# An antibody against a DUF222 domain

An arginine on one strand of the target, a bacterial DUF222 domain-containing protein, meets three loops of the starting antibody Fv, offering them a positive charge, hydrogen-bond donors and a long carbon stem. Every structure and binding effect described here is computed, and none is measured.

Target: MVEYLIDRRGGFTGLPASGTCTDQSLDPEARRALDGLLDSPGSLPDDPGADRFTYTVTRVSGSARTTRAIPESLLPDAVRQVVKEQI

Starting antibody: VH: QVQLVQSGGGLVQPGGSLRVSCAASGFTFSKYWMDWVRQAPGKGFEWVGRSEKLLGKWTTEYAASVRGRFTISRHTSEDLLYLELNTVKTEDTAVYFCARDLNPNEDIREGQTGFDIWGQGTMVTVSS VL: DIQMTQSPSSVSASVGDRVIITCRASQGIYDFLAWYQQKPGRAPRLLIYDVDKLQSGVPSRFSGRGSGTEFTLTINSLQPEDFATYYCQQDRSKPLTFGGGTKVEIK

A model of the two together, with the target as the first chain:
């Protein structure tokens, strides 16, 4: 089983939030898109000029883990939906 | 030699402000996550916050107990990390440590858990 | 928040003894765990990262194991310089949290 740990970072707003999902809880299209982002070579393009959230996604499979910063515009909606605000 | 040298701290009244400084040497300062951790007298550790670069931008994250009151900043051209404590309370009394995270500031990384370099600690006492 | 519980809170031991320190997480933390040694008035020293990986310069008498919620630090043959307080720390989720510490004392 593969788990995804999602942290949302509010640049200027400062609204921290987090969530988790698994390869079993995501629909196949969202999972494929998320794994594609995590496995993509090189830097991902940041969102232009707006106060948008930035996400850090960690994929955990056994003892292996991969972490990547992902701009809000590229994160699949199904993944974004698992994120809950922390107060 | 790789090291973190702290300065600042001291006595401050409740509601006051002060700054703790952390100077890095012997490594590329901007390539690592940097954290602040505190230890109240006779107690264990509490994580205070983290400074990291995400998609080319420096960002910070804070423990709930200090969010809105403390500010972490970097002056990377001078290899300096700051913790500004504002609106302090007596429960903020502690030794404050800056620490280098094992995790590098990179877009893709193998995650690691641990702080491999620690500053010597700076005492902050909040008392009237 | 993930609570980290260490046991025992203290142990009296002699040079040459084997010492085992246990850390329990309130929920699964995978391998997101480190161990530190701290002497009075000093900063902590990283001993073990990612559960079982020995930090550079740390003697091989220190070892770690565990997964999920249960973790141990073992000192196989206690030396005079090992009398200190030991802490575990998780980084699976924020806030990062530490165990309450285990003080290893001379018997």

Numbering runs sequentially along each chain. Antibody residues are labelled heavy-chain or light-chain, and all others, including that arginine, R65, belong to the target. Each mutant is built on and compared with the reference, the best design so far.

## CDR-H2 and the light-chain contacts

Heavy-chain L55 nestles among D46, T54, A69 and P71, while light-chain Y30 hydrogen-bonds to E3 and touches L5 and V60. Would heavy-chain L55G with light-chain Y30H be expected to mature affinity?

Prediction: No, it erodes affinity. The mutant cannot be placed reliably on the target. Glycine probably leaves the leucine's niche empty, though histidine may share the blame.

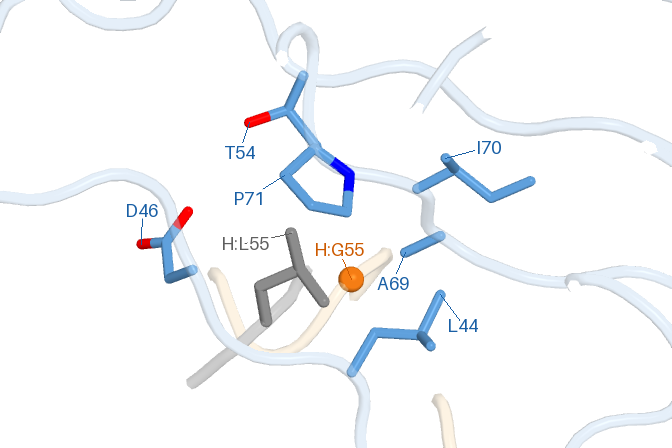
Heavy-chain L55G overlaid on the reference pose near D46, T54, A69 and P71, with the old side chain gray, the new orange and target residues blue. Here and below, any dashes link polar atoms that lie close in one sampled model; the discussion ignores those that don't recur across predictions.

Heavy-chain L55 fills that niche, and heavy-chain Q112 only grazes R65. Is it true that heavy-chain L55H with Q112D is predicted to bind more poorly than the reference?

Prediction: Yes, far more poorly. No dependable pose emerges. A flat, polar histidine may be a poor substitute for leucine, and placing an acid near R65 brings no rescue.

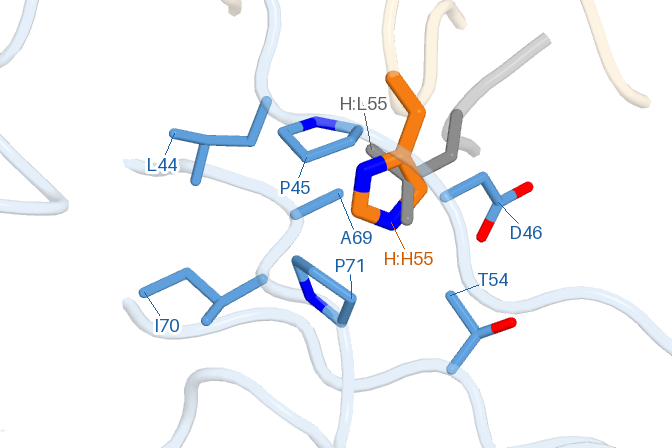
Heavy-chain L55H beside D46, T54, A69 and P71.

Heavy-chain L54 lies against R9 and A69, and light-chain R92 against L5. True or false: heavy-chain L54E with light-chain R92W makes a weaker binder in the model.

Prediction: True, much weaker. The binding arrangement is uncertain. Glutamate might pair with R9, but it replaces a nonpolar contact, and tryptophan may crowd L5.

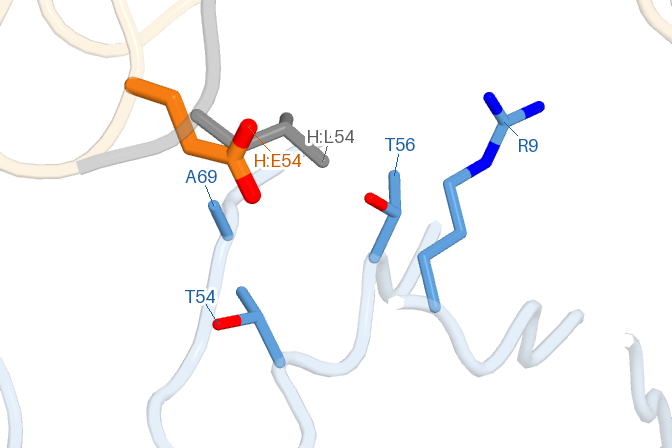
Heavy-chain L54E near R9, T54, T56 and A69.

Heavy-chain L54 touches R9 and A69, while light-chain F32 spans L5 and R65. Does heavy-chain L54Q with light-chain F32I leave computed binding unchanged?

Prediction: No, it falls steeply. With no trustworthy pose, the cause is speculative: glutamine adds polarity, and isoleucine lacks a ring to lay against arginine.

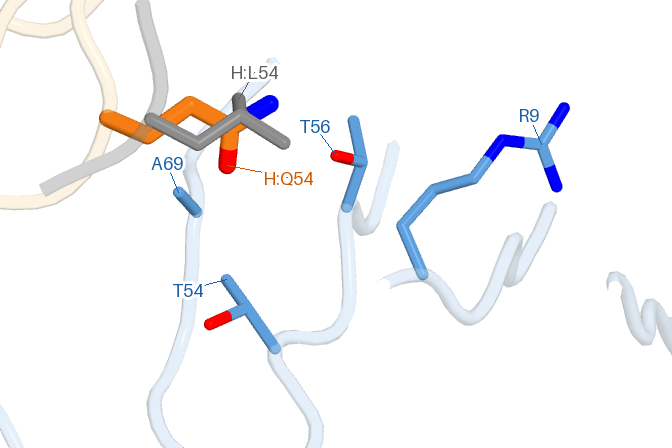
Heavy-chain L54Q near R9, T54, T56 and A69.

## CDR-H3 and the R65 strand

Heavy-chain E110 brushes R65 and T66, and heavy-chain T113 hydrogen-bonds to R65. With heavy-chain E110F and T113N, is modelled binding tightened or loosened?

Prediction: Seemingly neither, so the reference stays. Phenylalanine rests on T66, while asparagine keeps only a faint contact with R65. The gain and loss may cancel.

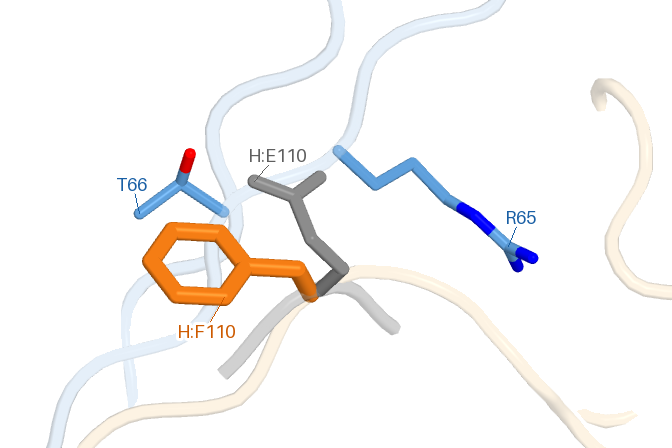
Heavy-chain E110F beside R65 and T66.

Heavy-chain R109 leans on T67 and shares a backbone hydrogen bond with it, while light-chain F32 covers L5 and R65. Would heavy-chain R109K with light-chain F32L count as affinity-maturing in the model?

Prediction: No, it erodes affinity severely. The pose is unresolved. Lysine preserves the charge, and both mutants lacking the light-chain ring fare badly, which casts suspicion on that loss without isolating it.

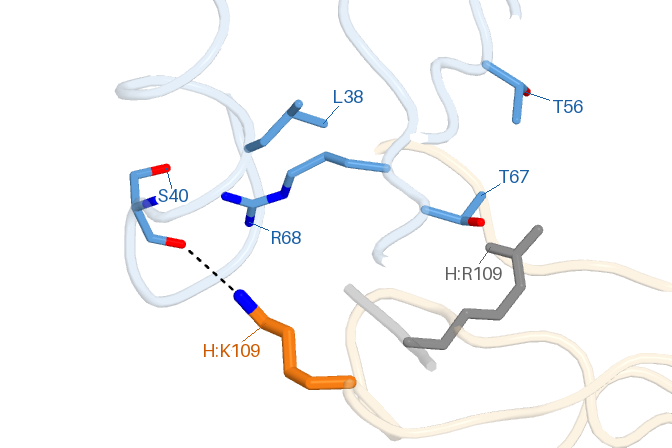
Heavy-chain R109K with L38, S40, T56, T67 and R68.

Heavy-chain G111 scarcely reaches R65, and light-chain R92 rests against L5. Should we expect heavy-chain G111P with light-chain R92L to bind more poorly?

Prediction: Yes, binding weakens. Proline contacts R65, T66 and T67, and leucine still meets L5. However, heavy-chain T113 loses its bond to R65 and heavy-chain R109 its packing against T67, so a rigid proline may disturb its neighbors.

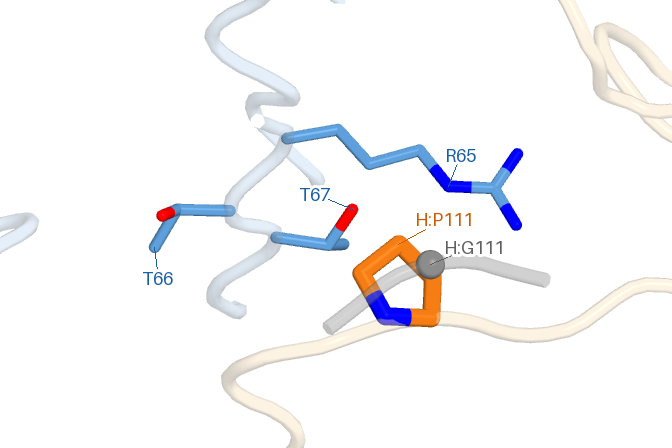
Heavy-chain G111P against R65, T66 and T67.

Heavy-chain G111 sits lightly by R65, while light-chain Y30 bonds to E3 and touches L5 and V60. True or false: heavy-chain G111S with light-chain Y30I is computed to weaken binding.

Prediction: False, binding strengthens, and this mutant becomes the reference. Serine pairs backbones with R65 and hydrogen-bonds to T67. Isoleucine gives up E3 but keeps L5 and V60. A small hydroxyl plausibly suits the polar strand, and a compact hydrocarbon the nonpolar patch, but the credit cannot be divided.

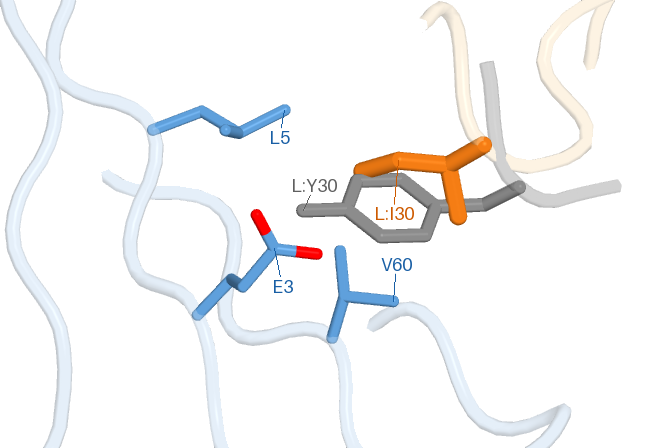
Light-chain Y30I beside E3, L5 and V60.

Heavy-chain Q112 and T113 now both make only glancing contact with R65. Does heavy-chain Q112W with T113H leave predicted binding unchanged?

Prediction: No, it drops sharply. Neither ring engages the target consistently, heavy-chain D107 loses A69, and heavy-chain I108 loses R68. The added bulk may displace the loop.

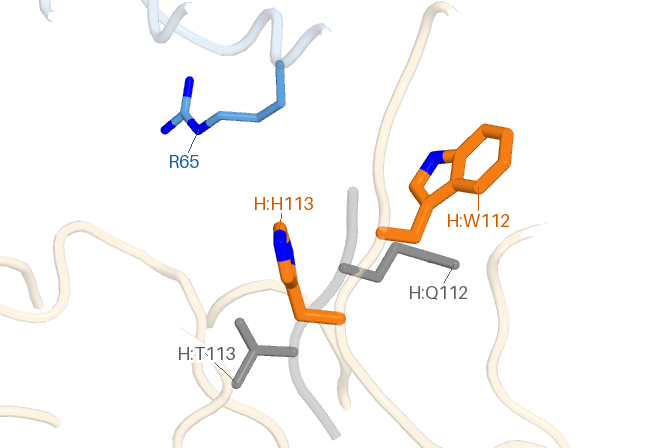
Heavy-chain Q112W and T113H near R65.

Heavy-chain S111 bonds to R65 and T67, and light-chain R92 touches L5. With heavy-chain S111E and light-chain R92Q, is computed binding tightened or loosened?

Prediction: Greatly loosened, by the look of it. The model settles on no reliable placement. Glutamate may be too long for serine's place despite the nearby positive charge, though the light-chain mutation could also be responsible.

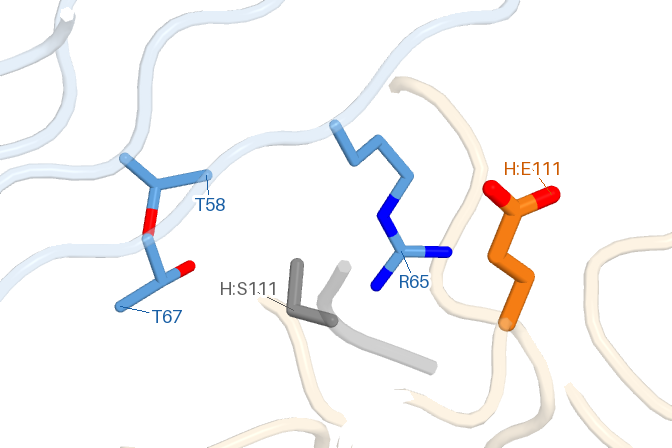
Heavy-chain S111E overlaid on the reference pose near T58, R65 and T67.

## Contacts across the target's strands

Heavy-chain L55 sits among D46, T54, A69 and P71, and light-chain I30 touches L5 and V60. Would swapping isomers, heavy-chain L55I with light-chain I30L, be expected to mature affinity?

Prediction: No, it erodes affinity badly. The new isoleucine keeps its neighbors and adds I70, but heavy-chain K57 loses its salt bridge to D46, and the new leucine loses L5. Branching apparently matters at one or both positions.

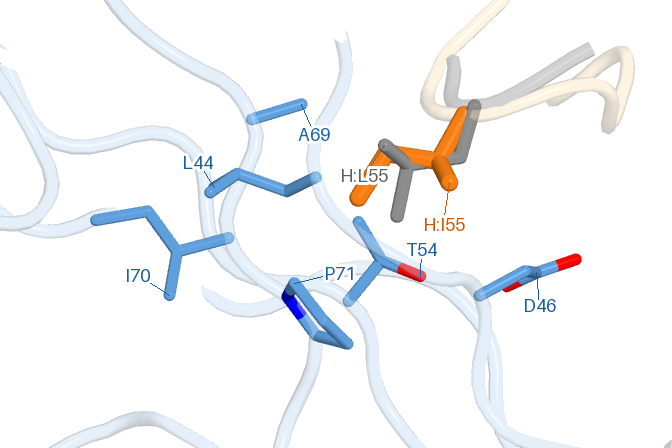
Heavy-chain L55I among D46, T54, A69, I70 and P71.

Heavy-chain S111 holds R65 and T67, while light-chain R92 lies along L5. Is heavy-chain S111R with light-chain R92K predicted to bind more poorly?

Prediction: Yes, by a wide margin. No convincing pose results. Long side chains of either charge now accompany losses at heavy-chain 111, suggesting limited room, but light-chain R92 changes each time too.

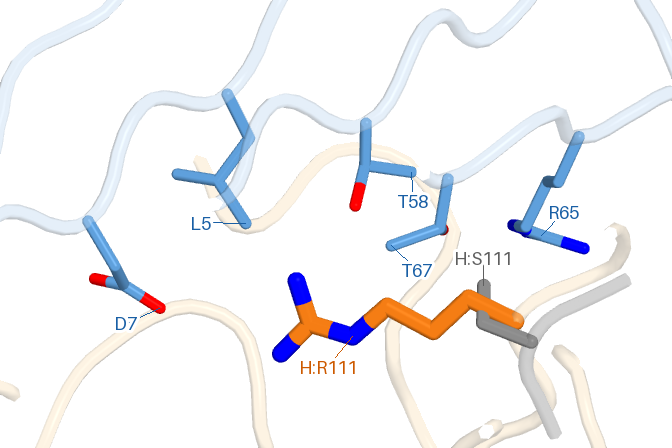
Heavy-chain S111R with L5, D7, T58, R65 and T67.

Heavy-chain R109 meets T67 through packing and a backbone bond. Light-chain K94 forms a salt bridge with D7, close to the like-charged R9. True or false: heavy-chain R109Y with light-chain K94R weakens modelled binding.

Prediction: False, it strengthens binding, and both mutations enter the reference. Each new residue keeps its predecessor's contacts. Heavy-chain I108 gains T66, while heavy-chain S111 trades its T67 bond for another to the R65 backbone. Tyrosine may help by removing charge near R65 and R68, but the contacts offer no clear explanation.

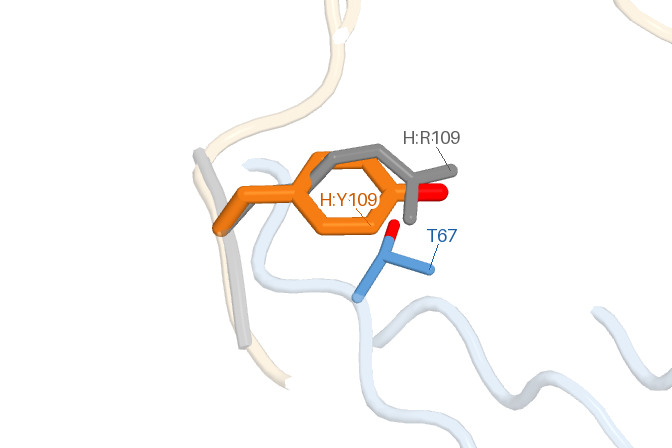
Heavy-chain R109Y against T67.

## Around R9 and the paired charges

Light-chain D50 forms a salt bridge with R65, and light-chain R94 another with D7. Does light-chain D50Q with R94L leave expected binding unchanged?

Prediction: No, it falls a long way. Glutamine merely rests against R65, and leucine against R9 and P16. Heavy-chain E61 also loses its bridge to R9. These contacts probably cannot replace the lost charge pairs.

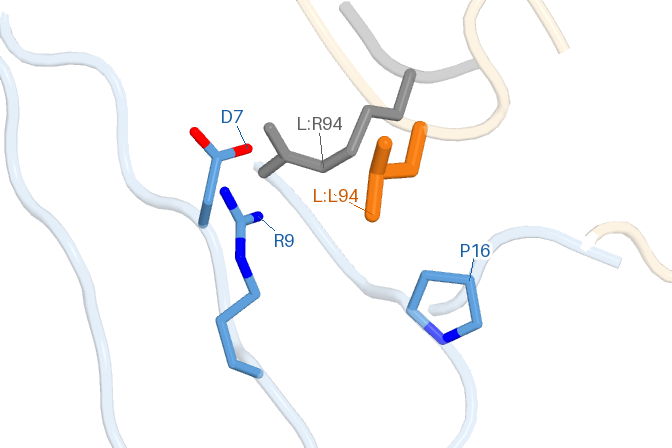
Light-chain R94L near D7, R9 and P16.

Light-chain R94 pairs with D7 but sits near the positive R9. With light-chain R94E alone, is predicted binding tightened or loosened?

Prediction: Loosened, by the look of it. Glutamate bridges to R9 instead, and CDR-H3 loses contacts with R65 and T66. Repulsion from D7 may outweigh the new pair, especially as R9 already has acidic partners.

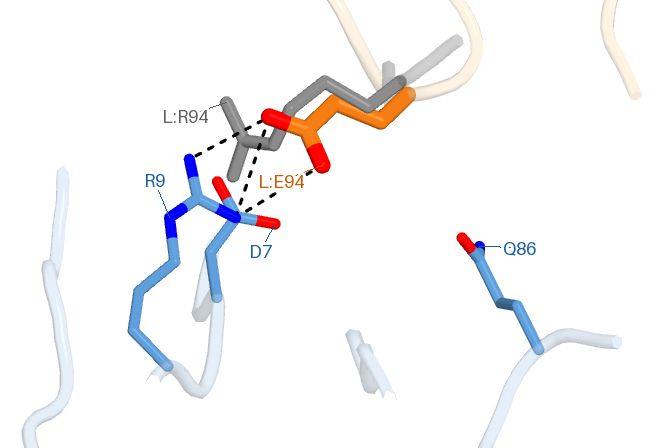
Light-chain R94E with D7, R9 and Q86.

Heavy-chain L54 now touches R9 and T54, and light-chain R92 still meets L5. Would heavy-chain L54K with light-chain R92Q be an affinity-maturing change in the model?

Prediction: No, it erodes affinity heavily. The pose is unreliable. R9 may repel lysine, though losses with acidic and neutral replacements too hint at a need for a nonpolar residue. The second mutation again clouds the cause.

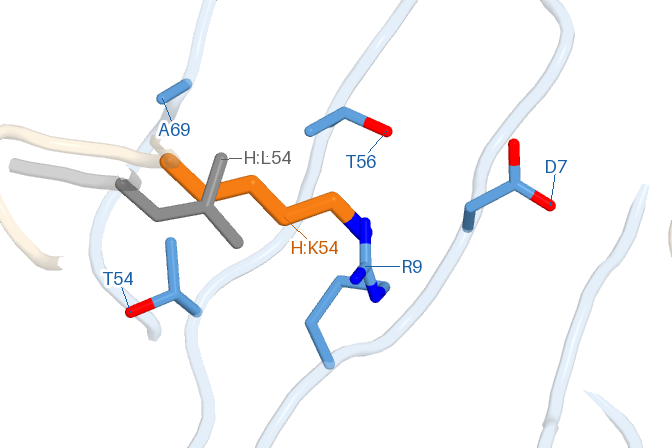
Heavy-chain L54K overlaid on the reference pose near R9, T54, T56 and A69.

Heavy-chain W33, in CDR-H1, has no lasting contact with the target. Is it true that heavy-chain W33I is computed to bind more poorly?

Prediction: No, it binds more strongly and becomes the reference. Isoleucine has no lasting contact either, but heavy-chain S111 and T113 form new hydrogen bonds to R65 and heavy-chain L54 regains T56, while a few other contacts lapse. The effect seems indirect, perhaps giving neighboring loops room to settle.

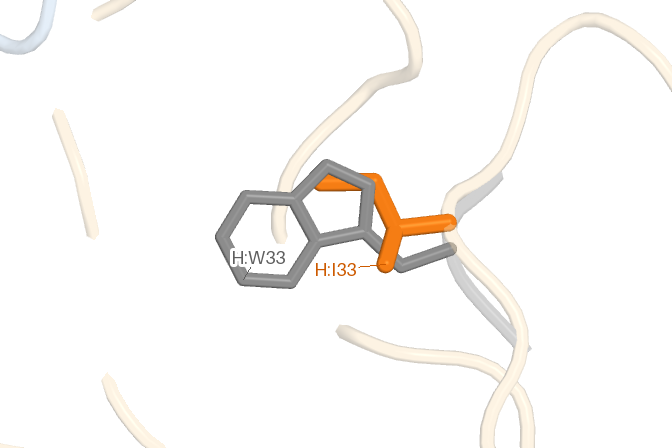
Heavy-chain W33I, with no target residue near enough to be drawn.

Heavy-chain E52 forms a salt bridge with R9. True or false: heavy-chain E52Q makes a weaker binder in the model.

Prediction: False; binding barely shifts, and the reference stays. Glutamine lets go of R9, while light-chain F32 picks up T58 and light-chain R92 bonds to T20. Those gains may compensate, or heavy-chain E61 may be partner enough for R9.

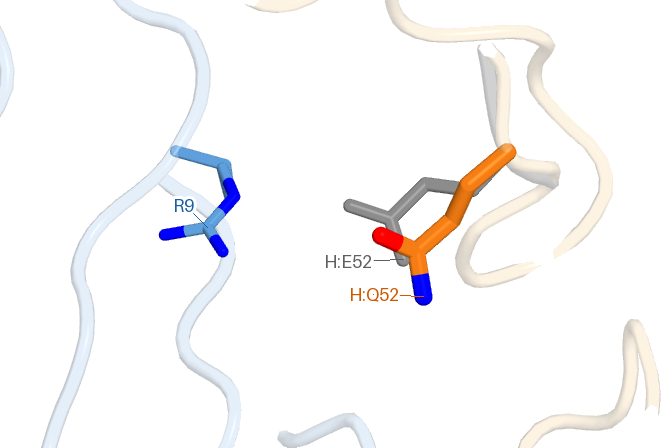
Heavy-chain E52Q near R9.

## What this target wants

The best design carries heavy-chain W33I, R109Y and G111S with light-chain Y30I and K94R. It has a confidently modelled interface and is predicted to bind far better than the starting antibody.

Final design: VH: QVQLVQSGGGLVQPGGSLRVSCAASGFTFSKYIMDWVRQAPGKGFEWVGRSEKLLGKWTTEYAASVRGRFTISRHTSEDLLYLELNTVKTEDTAVYFCARDLNPNEDIYESQTGFDIWGQGTMVTVSS VL: DIQMTQSPSSVSASVGDRVIITCRASQGIIDFLAWYQQKPGRAPRLLIYDVDKLQSGVPSRFSGRGSGTEFTLTINSLQPEDFATYYCQQDRSRPLTFGGGTKVEIK

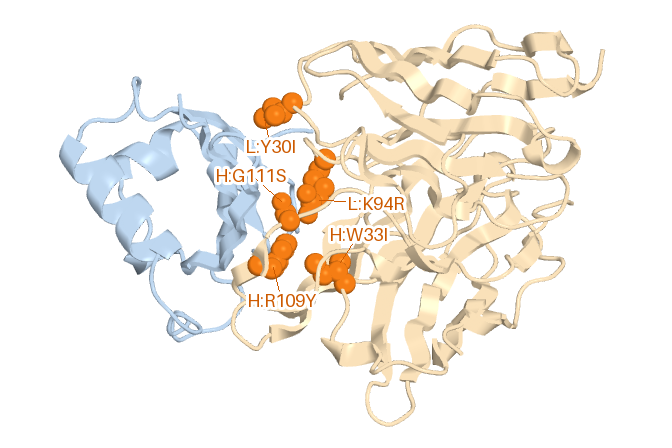
The final complex, with the target pale blue, the antibody pale orange and side chains that differ from the start as orange spheres.

The predictions favor surrounding R65 with acids at light-chain D31 and D50, a ring at light-chain F32, and small hydroxyl side chains at heavy-chain S111 and T113. CDR-H3 follows the same strand, with backbone bonds from heavy-chain S111, Y109 and D107 to R65, T67 and A69.

They also favor leucines at heavy-chain 54 and 55, over T54, T56, A69 and P71, with heavy-chain K57 paired to D46. Isoleucine at light-chain 30 suits V60, and arginine at light-chain 92 covers L5. Arginine beats glutamate at light-chain 94, although its D7 bridge is absent from the final model. Heavy-chain E52 appears dispensable, and isoleucine beats tryptophan at heavy-chain 33.

The predictions discourage polar replacements for the CDR-H2 leucines, proline or bulk at heavy-chain 111 to 113, and replacing light-chain F32, D50 or R92. Most of these warnings come from double mutants, so they are less certain for any single position.